A lone glycine, the only loop residue in an otherwise helical patch, marks this site on a Zn-ribbon-containing, possibly RNA-binding protein from Porphyromonas macacae. The binder is an antibody Fv. Every structure and outcome here is computed, and none is measured.

Target, possibly a single domain: MRRAEPQRLGDVLDEWLTNEPELHERLMEAKLLQILPTALGPFEKFIAKKYVRDGILYLRMHSAAARQQLMTIREELRQKLNEQVGVELLRDIDIR

Starting Fv: VH: QVQLVQSGAEVKKPGESVKVSCKASGYTSTFGDTHWVRQAPGQGLEWMGWILDNLDADQYNEKFKGRVTITADKSTSTAYMELSSLRSEDTAVYYCARLLIFEIYWGQGTTVTVSS VL: DIQMTQSPSSLSASVGDRVTITCKASQNLGQNLAWYQQKPGKAPKLLISSNSNLKSGVPSRFSGSGSGTDFTLTISSLQPEDFATYFCQQLSSYDLTFGQGTKVEIK

A model of the two together, with the target as the first chain:
């Protein structure tokens, strides 16, 4: 008869991710892309493409005016996204 | 820090229009969107719409579409909300709000009273 | 449109009580939910962003939990300054939709 409390899924994932650094990075990239719409707000509608590669968030914009506005906060955006993800995932944001 | 200052209280009659202003100060960033939210006495917050300044992008709550116009003047850092064909149920405090990277800033509110 | 439903609409509590307020969304929000506190005659104050991210200067007795469509704001030990109305807000779409509010009153 089993009486042990079930192990939390989060505990198992944390241990496994510690041993799989490449997988951990991919999961943090996914987390970042999941929270990105909140950071961008209405600017989300001007994004043609968004992806992360080699520590860089690439944003391709439909509008040159929207791109110019987003460029003015690029470094603040990078810092806030890393804080929300909980690791220094992004070293740069490339906005085109 | 960021401040949003709204125009003063208004008393209107049914059928009239009201235009509320919201001036941003305390920063020079051009990034931002201005939301308009209202709160009737004893009621919750009701989103009316937003504008993204010089990008000609806006969205309205369908409840107010046709009666609300949201505009902005980037040269003065001021956004405007105009509500037409006022009714007594439009009596509320009207707030502007601005989202900036996981932060939201609220204006002080503008009381609009619609009475005969 | 995403609809947000809070419960309860009001509650009475004493200083030191644990208070829970729930918010249900009509669509999956992931983590894109915020909690606000509003006192009479004041603009709303952001307490928690992204469901569980406590804003700077907000006491640690406030916490957010849940995900998807079901979210909870918890005040672990109610203080006199916590008597206010609390709102949830979805951030999953550009139309900022709020719950109808929960008034927390002194017993």
């Amino acid at each position: 008869m089993r009486r042990a409390e079930p192990q939390r899924l989060g505990d198992v994932l944390d241990e496994w991710l510690t041993n799989e650094p490449e997988l951990h990075e991919r999961l943090m990239e996914a987390k970042l892309l999941q929270i990105l719409p909140t950071a961008l707000g209405p600017f989300e509608k001007f994004i043609a493409k968004k992806y992360v590669r080699d520590g860089i968030l690439y944003l391709r914009m439909h509008s040159a005016a929207a791109r110019q506005q987003l460029m003015t906060i690029r470094e603040e955006l990078r810092q806030k996204l890393n804080e929300q993800v909980g690791v220094e995932l992004l070293r740069d944001i490339d906005i085109r | 820090q960021v401040q949003l200052v709204q125009s003063g209280a208004e008393v209107k009659k049914p059928g009239e229009s009201v235009k509320v202003s919201c001036k941003a100060s305390g920063y020079t960033s051009t990034f931002g969107d201005t939301h308009w939210v209202r709160q009737a006495p004893g009621q919750g917050l009701e989103w009316m719409g937003w504008i993204l300044d010089n990008l000609d992008a806006d969205q309205y709550n369908e409840k107010f579409k046709g009666r609300v116009t949201i505009t902005a003047d980037k040269s003065t850092s001021t956004a405007y909300m105009e509500l037409s064909s006022l009714r007594s149920e439009d009596t509320a405090v009207y707030y502007c709000a601005r989202l900036l990277i996981f932060e939201i800033y609220w204006g002080q509110g503008t009381t609009v009273t619609v009475s005969s | 449109d995403i609809q947000m439903t809070q419960s309860p609409s009001s509650l009475s509590a004493s200083v030191g009580d644990r208070v829970t307020i729930t918010c249900k969304a009509s669509q999956n929000l992931g983590q894109n939910l915020a909690w606000y506190q509003q006192k009479p005659g004041k603009a709303p104050k952001l307490l928690i962003s992204s469901n569980s991210n406590l804003k700077s200067g907000v006491p640690s007795r406030f916490s957010g939990s849940g995900s998807g469509t079901d979210f909870t704001l918890t005040i672990s030990s109610l203080q006199p300054e916590d008597f206010a109305t609390y709102f949830c807000q979805q951030l999953s779409s550009y139309d900022l939709t709020f719950g109808q509010g929960t008034k927390v009153e002194i017993k």

Binder residues carry HC or LC, for heavy or light chain, and are numbered sequentially along each. Unprefixed residues are the target's. The starting design, which has no reliably predicted pose, is the first running best.

What HC p.Thr30Ile, p.Phe31Asp, p.Leu55Glu and p.Ile101Gly produce together is weaker predicted binding. The swaps span all three heavy-chain CDRs and remove considerable hydrophobic surface, but with no dependable pose before or after, contacts cannot explain the result.

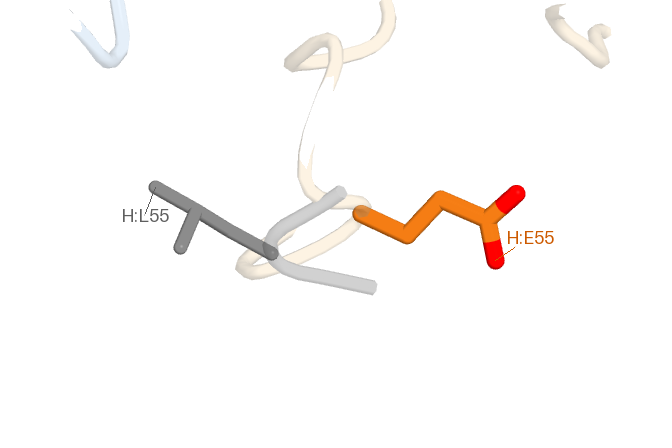
HC p.Leu55Glu, with the old side chain gray and the new orange; target residues, blue in these close-ups, are too distant to appear. Throughout, dashed lines are the polar contacts of just the one model drawn; the text goes by what most predictions agree on, which may be fewer bonds.

The predicted affinity conferred by HC p.Leu52Gly and p.Leu55Phe trails that of the running best. CDR-H2 loses one side chain and gains an aromatic ring, and the binder's placement remains uncertain.

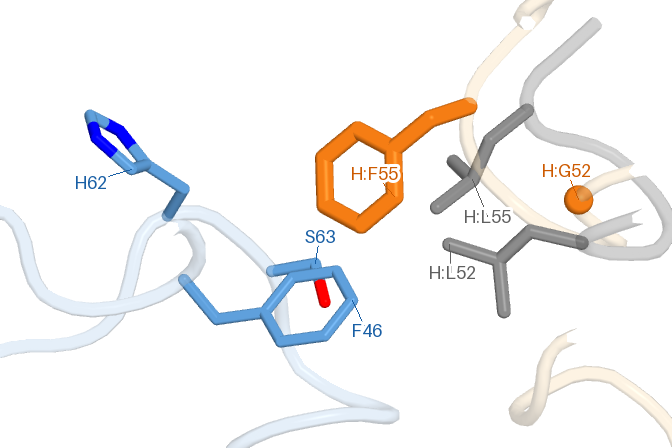
HC p.Leu52Gly and p.Leu55Phe, with target Phe46, His62 and Ser63.

As a variant of the running best, HC p.Leu55Gln with LC p.Ser49Thr is a weaker binder in the model. One swap makes CDR-H2 more polar and the other adds a methyl group to the framework. Again there are no trustworthy contacts to interpret.

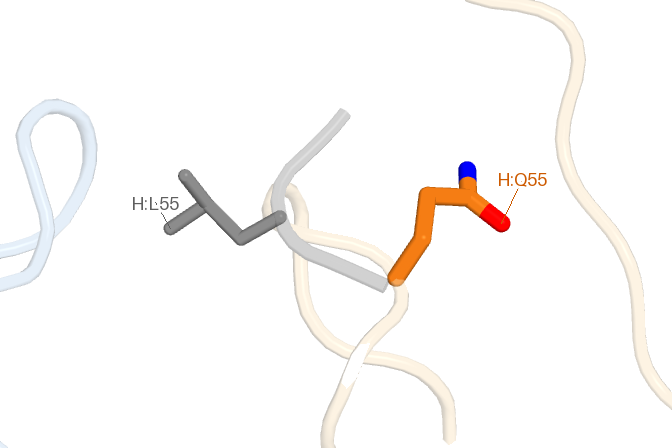
HC p.Leu55Gln, with no target residue close enough to draw.

Versus the running best, HC p.Leu52Ile with p.Leu55Arg is predicted to bind worse, and the pose stays unresolved. Every variant so far replaces HC Leu55, which hints that leucine is useful there, though none changes it alone.

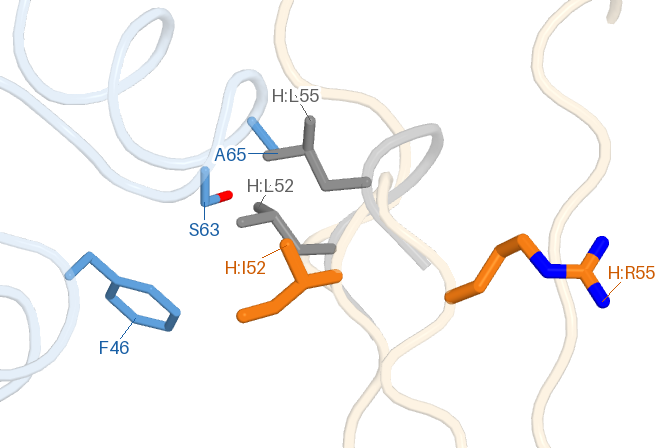
HC p.Leu52Ile and p.Leu55Arg, with target Phe46, Ser63 and Ala65.

HC p.Asp33Tyr renders the binder far more potent at binding the target, by prediction. A credible pose now appears, with the CDR-H1 tyrosine lying against Gly41 and Pro42. Glycine leaves its backbone accessible and proline offers a nonpolar ring, a surface that plausibly suits an aromatic face much better than a carboxylate. This becomes the running best.

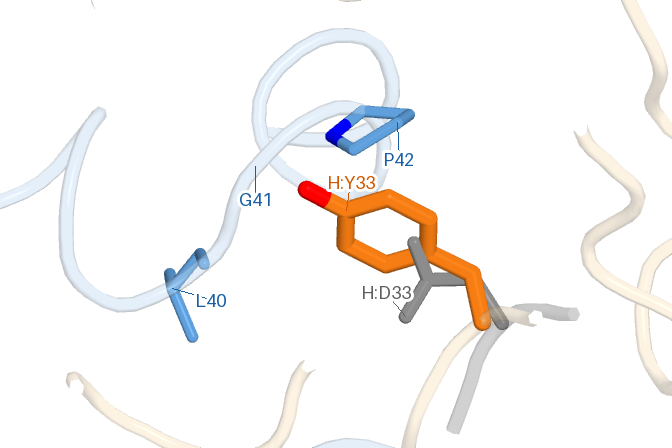
HC p.Asp33Tyr, with target Leu40, Gly41 and Pro42.

What HC p.Ile101Leu and LC p.Asn32Gln produce is essentially unaltered predicted binding. In CDR-H3, leucine meets Ile73, Glu76, Leu77 and Lys80 just as isoleucine does, though a backbone-to-backbone hydrogen bond with Ala39 goes. In CDR-L1, the longer amide keeps the hydrogen bond to Thr38. Similar chemistry seems to do a similar job, and neither swap is kept.

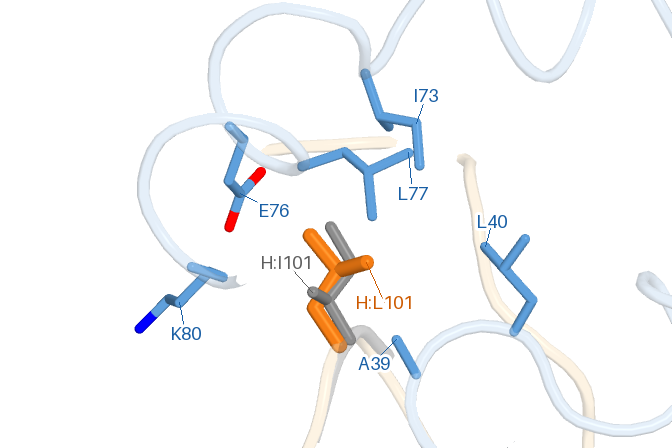
HC p.Ile101Leu, with target Ala39, Ile73, Glu76, Leu77 and Lys80.

The computed affinity conferred by HC p.Ala57Met and p.Leu100His exceeds that of the running best. The CDR-H2 methionine retains alanine's contact with Phe46 and reaches Lys45 too. In CDR-H3, histidine rests against Glu76 and hydrogen-bonds to it, where leucine had no lasting partner. Elsewhere, LC Tyr94 gains a hydrogen bond to the Gly41 backbone, while HC Leu52 leaves Phe46 and HC Ile101 loses its backbone bond to Ala39. Either swap could account for the gain, and both are carried forward.

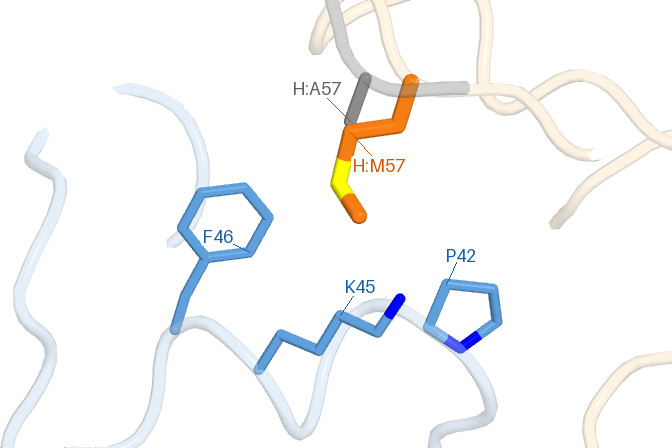
HC p.Ala57Met, with target Pro42, Lys45 and Phe46.

As a variant of the running best, HC p.Asn54Ala, p.Ile101Leu and p.Glu103Asp with LC p.Asn53Leu is a stronger predicted binder. HC Ala54 gives up a hydrogen bond to Gln69 but still touches it. HC Leu101 trades Ile73 for Ala39, and HC Asp103 preserves the salt bridge to Lys80. In CDR-L2, LC Leu53 likewise drops a hydrogen bond to Gln84, stays against it and adds Ile35. Thr38 gains a hydrogen bond from LC Ser50 and loses contact with LC Leu91. Nonpolar contact may serve as well as exposed amide hydrogen bonds here, but no swap is isolated. All four are kept.

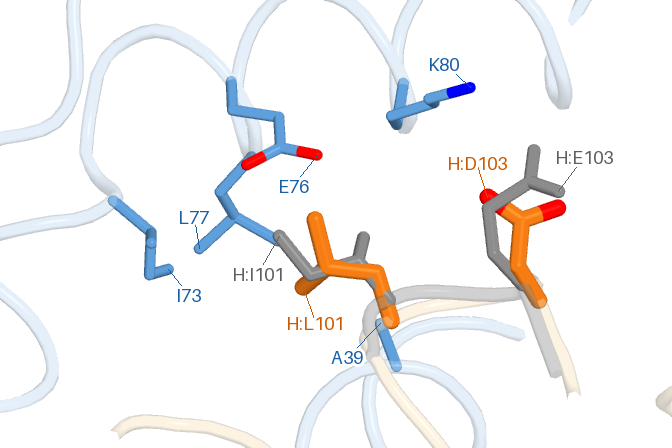
HC p.Ile101Leu and p.Glu103Asp, with target Ala39, Ile73, Glu76, Leu77 and Lys80.

Versus the running best, HC p.Tyr33Asp with p.Leu101Lys is expected to bind far worse. The pose becomes unreliable. Aspartate removes the ring from Gly41 and Pro42, while lysine brings a charge to leucine's place among Ala39, Glu76, Leu77 and Lys80. The earlier single swap makes HC position 33 a likely culprit, though the lysine may contribute.

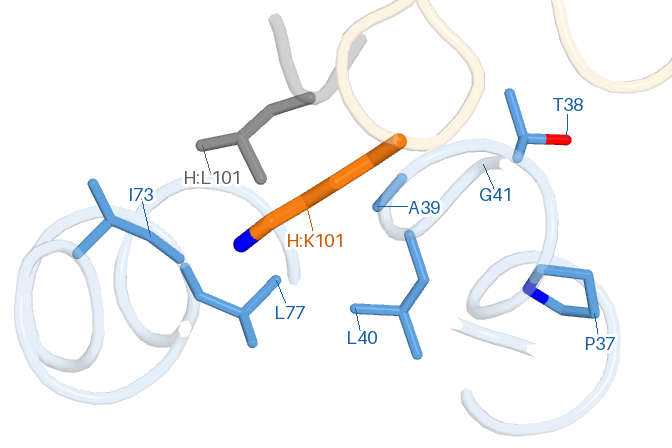
HC p.Leu101Lys laid onto the earlier pose, with target Ala39, Leu40, Ile73 and Leu77.

LC p.Gln31His leaves the binder about equally potent at binding the target in the model. Both side chains only graze Gln34, so this CDR-L1 position probably contributes little. The running best stands.

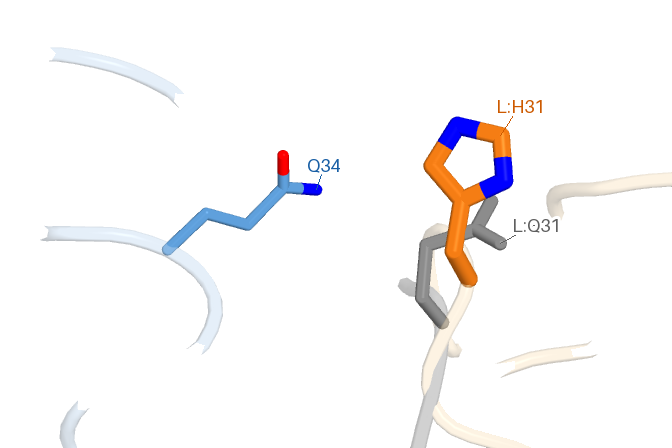
LC p.Gln31His, with target Gln34.

What LC p.Ser52Tyr and p.Tyr94Asp produce is roughly unchanged computed binding. The new CDR-L2 tyrosine reaches Lys31, where serine had no regular contact. In CDR-L3, aspartate exchanges packing against Gly41, Pro42 and Lys45 for a salt bridge to Lys45, and HC Phe31 loses Leu40. Gains and losses may cancel, and the pair is set aside.

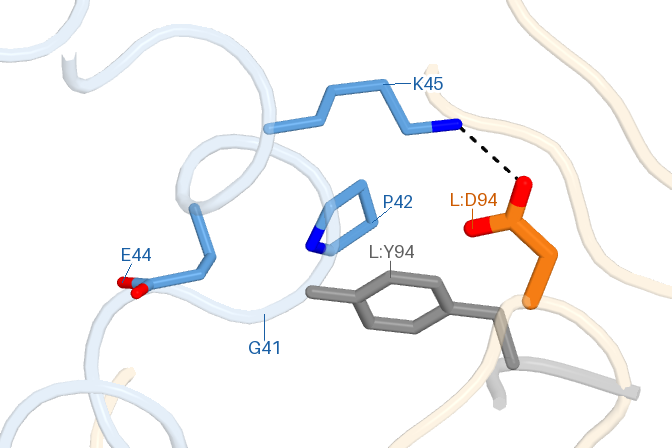
LC p.Tyr94Asp, with target Gly41, Pro42, Glu44 and Lys45.

The predicted affinity conferred by HC p.Thr30Pro and p.Tyr33Leu falls far below that of the running best. No convincing pose survives. Proline lacks the hydroxyl that lets threonine hydrogen-bond to Gln69 and may constrain CDR-H1, while leucine offers Gly41 and Pro42 no flat ring. Either could be responsible.

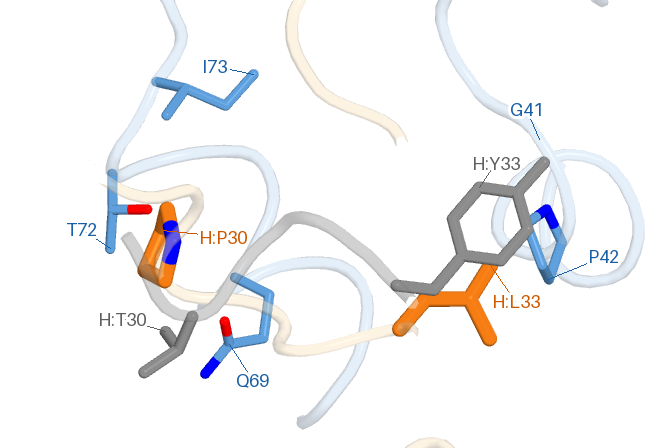
HC p.Thr30Pro and p.Tyr33Leu laid onto the earlier pose, with target Gly41, Pro42 and Gln69.

As a variant of the running best, HC p.Phe31Val, p.Tyr33Phe, p.Leu55Asp and p.Phe102Ile is a far weaker binder by prediction. The pose shifts. HC Val31 keeps Phe43 and Ile73 and meets Gln69, but loses Leu40 and Leu70, and HC Phe33 slides from Gly41 toward Phe43. HC Asp55 abandons the nonpolar patch of Phe43, Phe46, Ala65 and Ala66. HC Ile102 holds only Ala39, where phenylalanine also spanned Ile35, Thr38, Lys80, Leu81 and Gln84.

Elsewhere, HC Thr30 and HC Ala54 lose Gln69, and new contacts with Phe46 and Ile73 evidently fail to compensate. Lost hydrophobic packing is a likely cause, but the blame cannot be divided among the swaps.

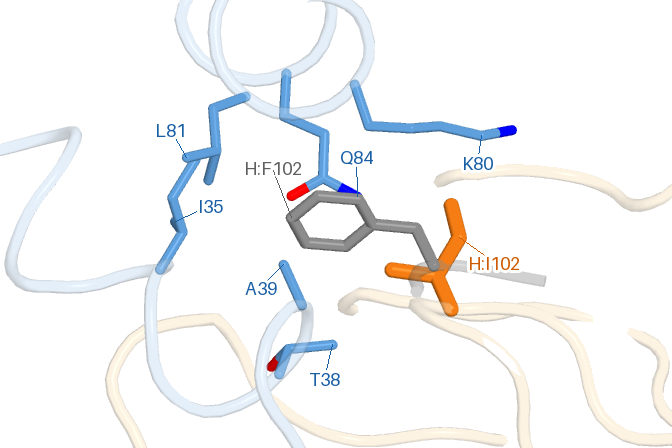
HC p.Phe102Ile, with target Ile35, Thr38, Ala39, Lys80, Leu81 and Gln84.

Versus the running best, LC p.Ser50Gly is modelled to bind about equally well. This CDR-L2 position loses its hydrogen bond to Thr38 and merely brushes Gln84, while LC Leu91 regains Thr38 and LC Leu53 loses Ile35. The bond appears dispensable, but the swap brings no gain and serine stays.

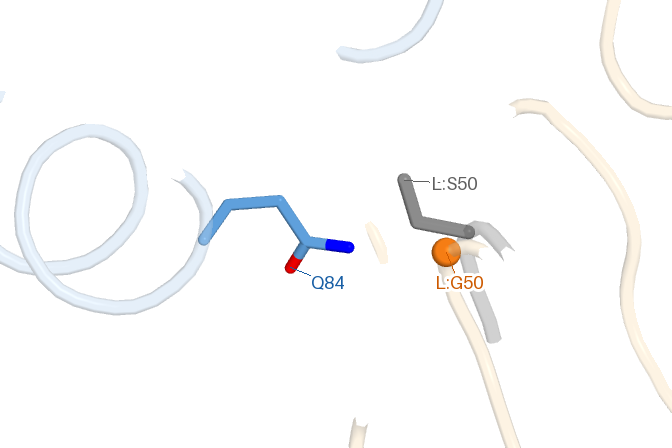
LC p.Ser50Gly, with target Gln84.

HC p.Leu55Ile with p.Phe102Val is predicted to render the binder far less potent at binding the target. Isoleucine keeps all of leucine's partners, whereas valine reaches only Ala39 and Lys80, and neighboring HC Leu101 loses Ala39. The contacts point to the missing phenylalanine, since a short branched side chain seems unable to bridge the helices, although neither swap is tested alone.

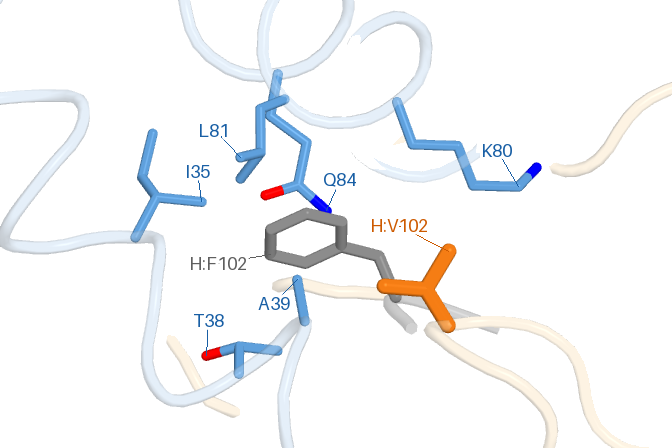
HC p.Phe102Val, with target Ile35, Thr38, Ala39, Lys80, Leu81 and Gln84.

What HC p.Leu99Gln and LC p.Ser52Tyr produce is tighter predicted binding. The CDR-H3 glutamine only skims Thr38, where leucine had no persistent contact. The tyrosine again lies against Lys31, plausibly along its aliphatic stem, this time with LC Tyr94 retained. That is the clearer new contact, but the credit remains shared, and both swaps are kept.

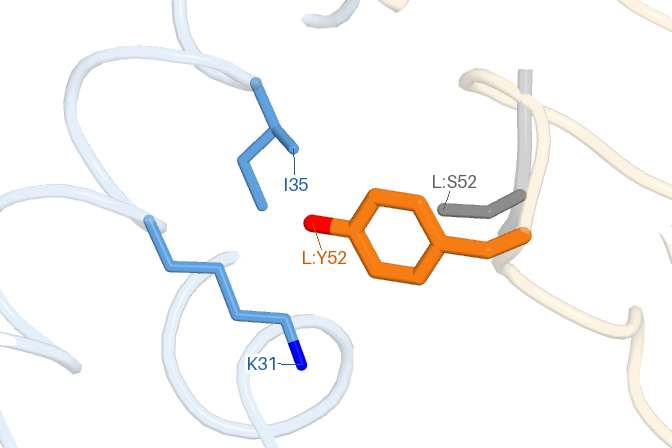
LC p.Ser52Tyr, with target Lys31 and Ile35.

This variant is the overall best, with a confidently modelled interface and far better predicted binding than the start. It carries HC p.Asp33Tyr, p.Asn54Ala, p.Ala57Met, p.Leu99Gln, p.Leu100His, p.Ile101Leu and p.Glu103Asp, plus LC p.Ser52Tyr and p.Asn53Leu.

Its sequence: VH: QVQLVQSGAEVKKPGESVKVSCKASGYTSTFGYTHWVRQAPGQGLEWMGWILDALDMDQYNEKFKGRVTITADKSTSTAYMELSSLRSEDTAVYYCARQHLFDIYWGQGTTVTVSS VL: DIQMTQSPSSLSASVGDRVTITCKASQNLGQNLAWYQQKPGKAPKLLISSNYLLKSGVPSRFSGSGSGTDFTLTISSLQPEDFATYFCQQLSSYDLTFGQGTKVEIK

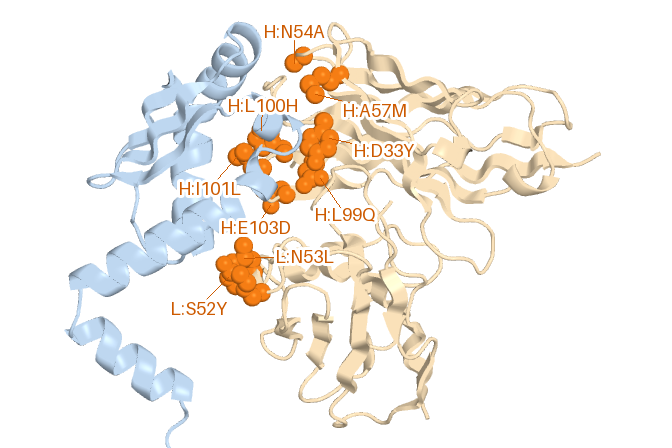
The whole complex, with the target pale blue, the binder pale orange and side chains that differ from the start as orange spheres.

The predictions favor, most clearly, tyrosine at HC 33 over Gly41 and Pro42, with LC Tyr94 alongside. They also favor large nonpolar side chains on the helices: HC Phe102 across Ile35, Ala39 and Leu81, HC Phe31 against Leu40, Phe43, Leu70 and Ile73, HC Leu55 and HC Met57 at Phe46, and leucine or isoleucine at HC 101 beside Leu77. Around these, the favored design pairs HC His100 with Glu76, an acid at HC 103 with Lys80, HC Thr30 with Gln69, LC Asn32 with Thr38 and LC Tyr52 with Lys31. LC positions 31 and 50 look tolerant. The predictions argue against losing the ring at HC 33 and, on the evidence of combined swaps, against shrinking HC Phe102 or HC Phe31 or placing charge at HC 55 or HC 101.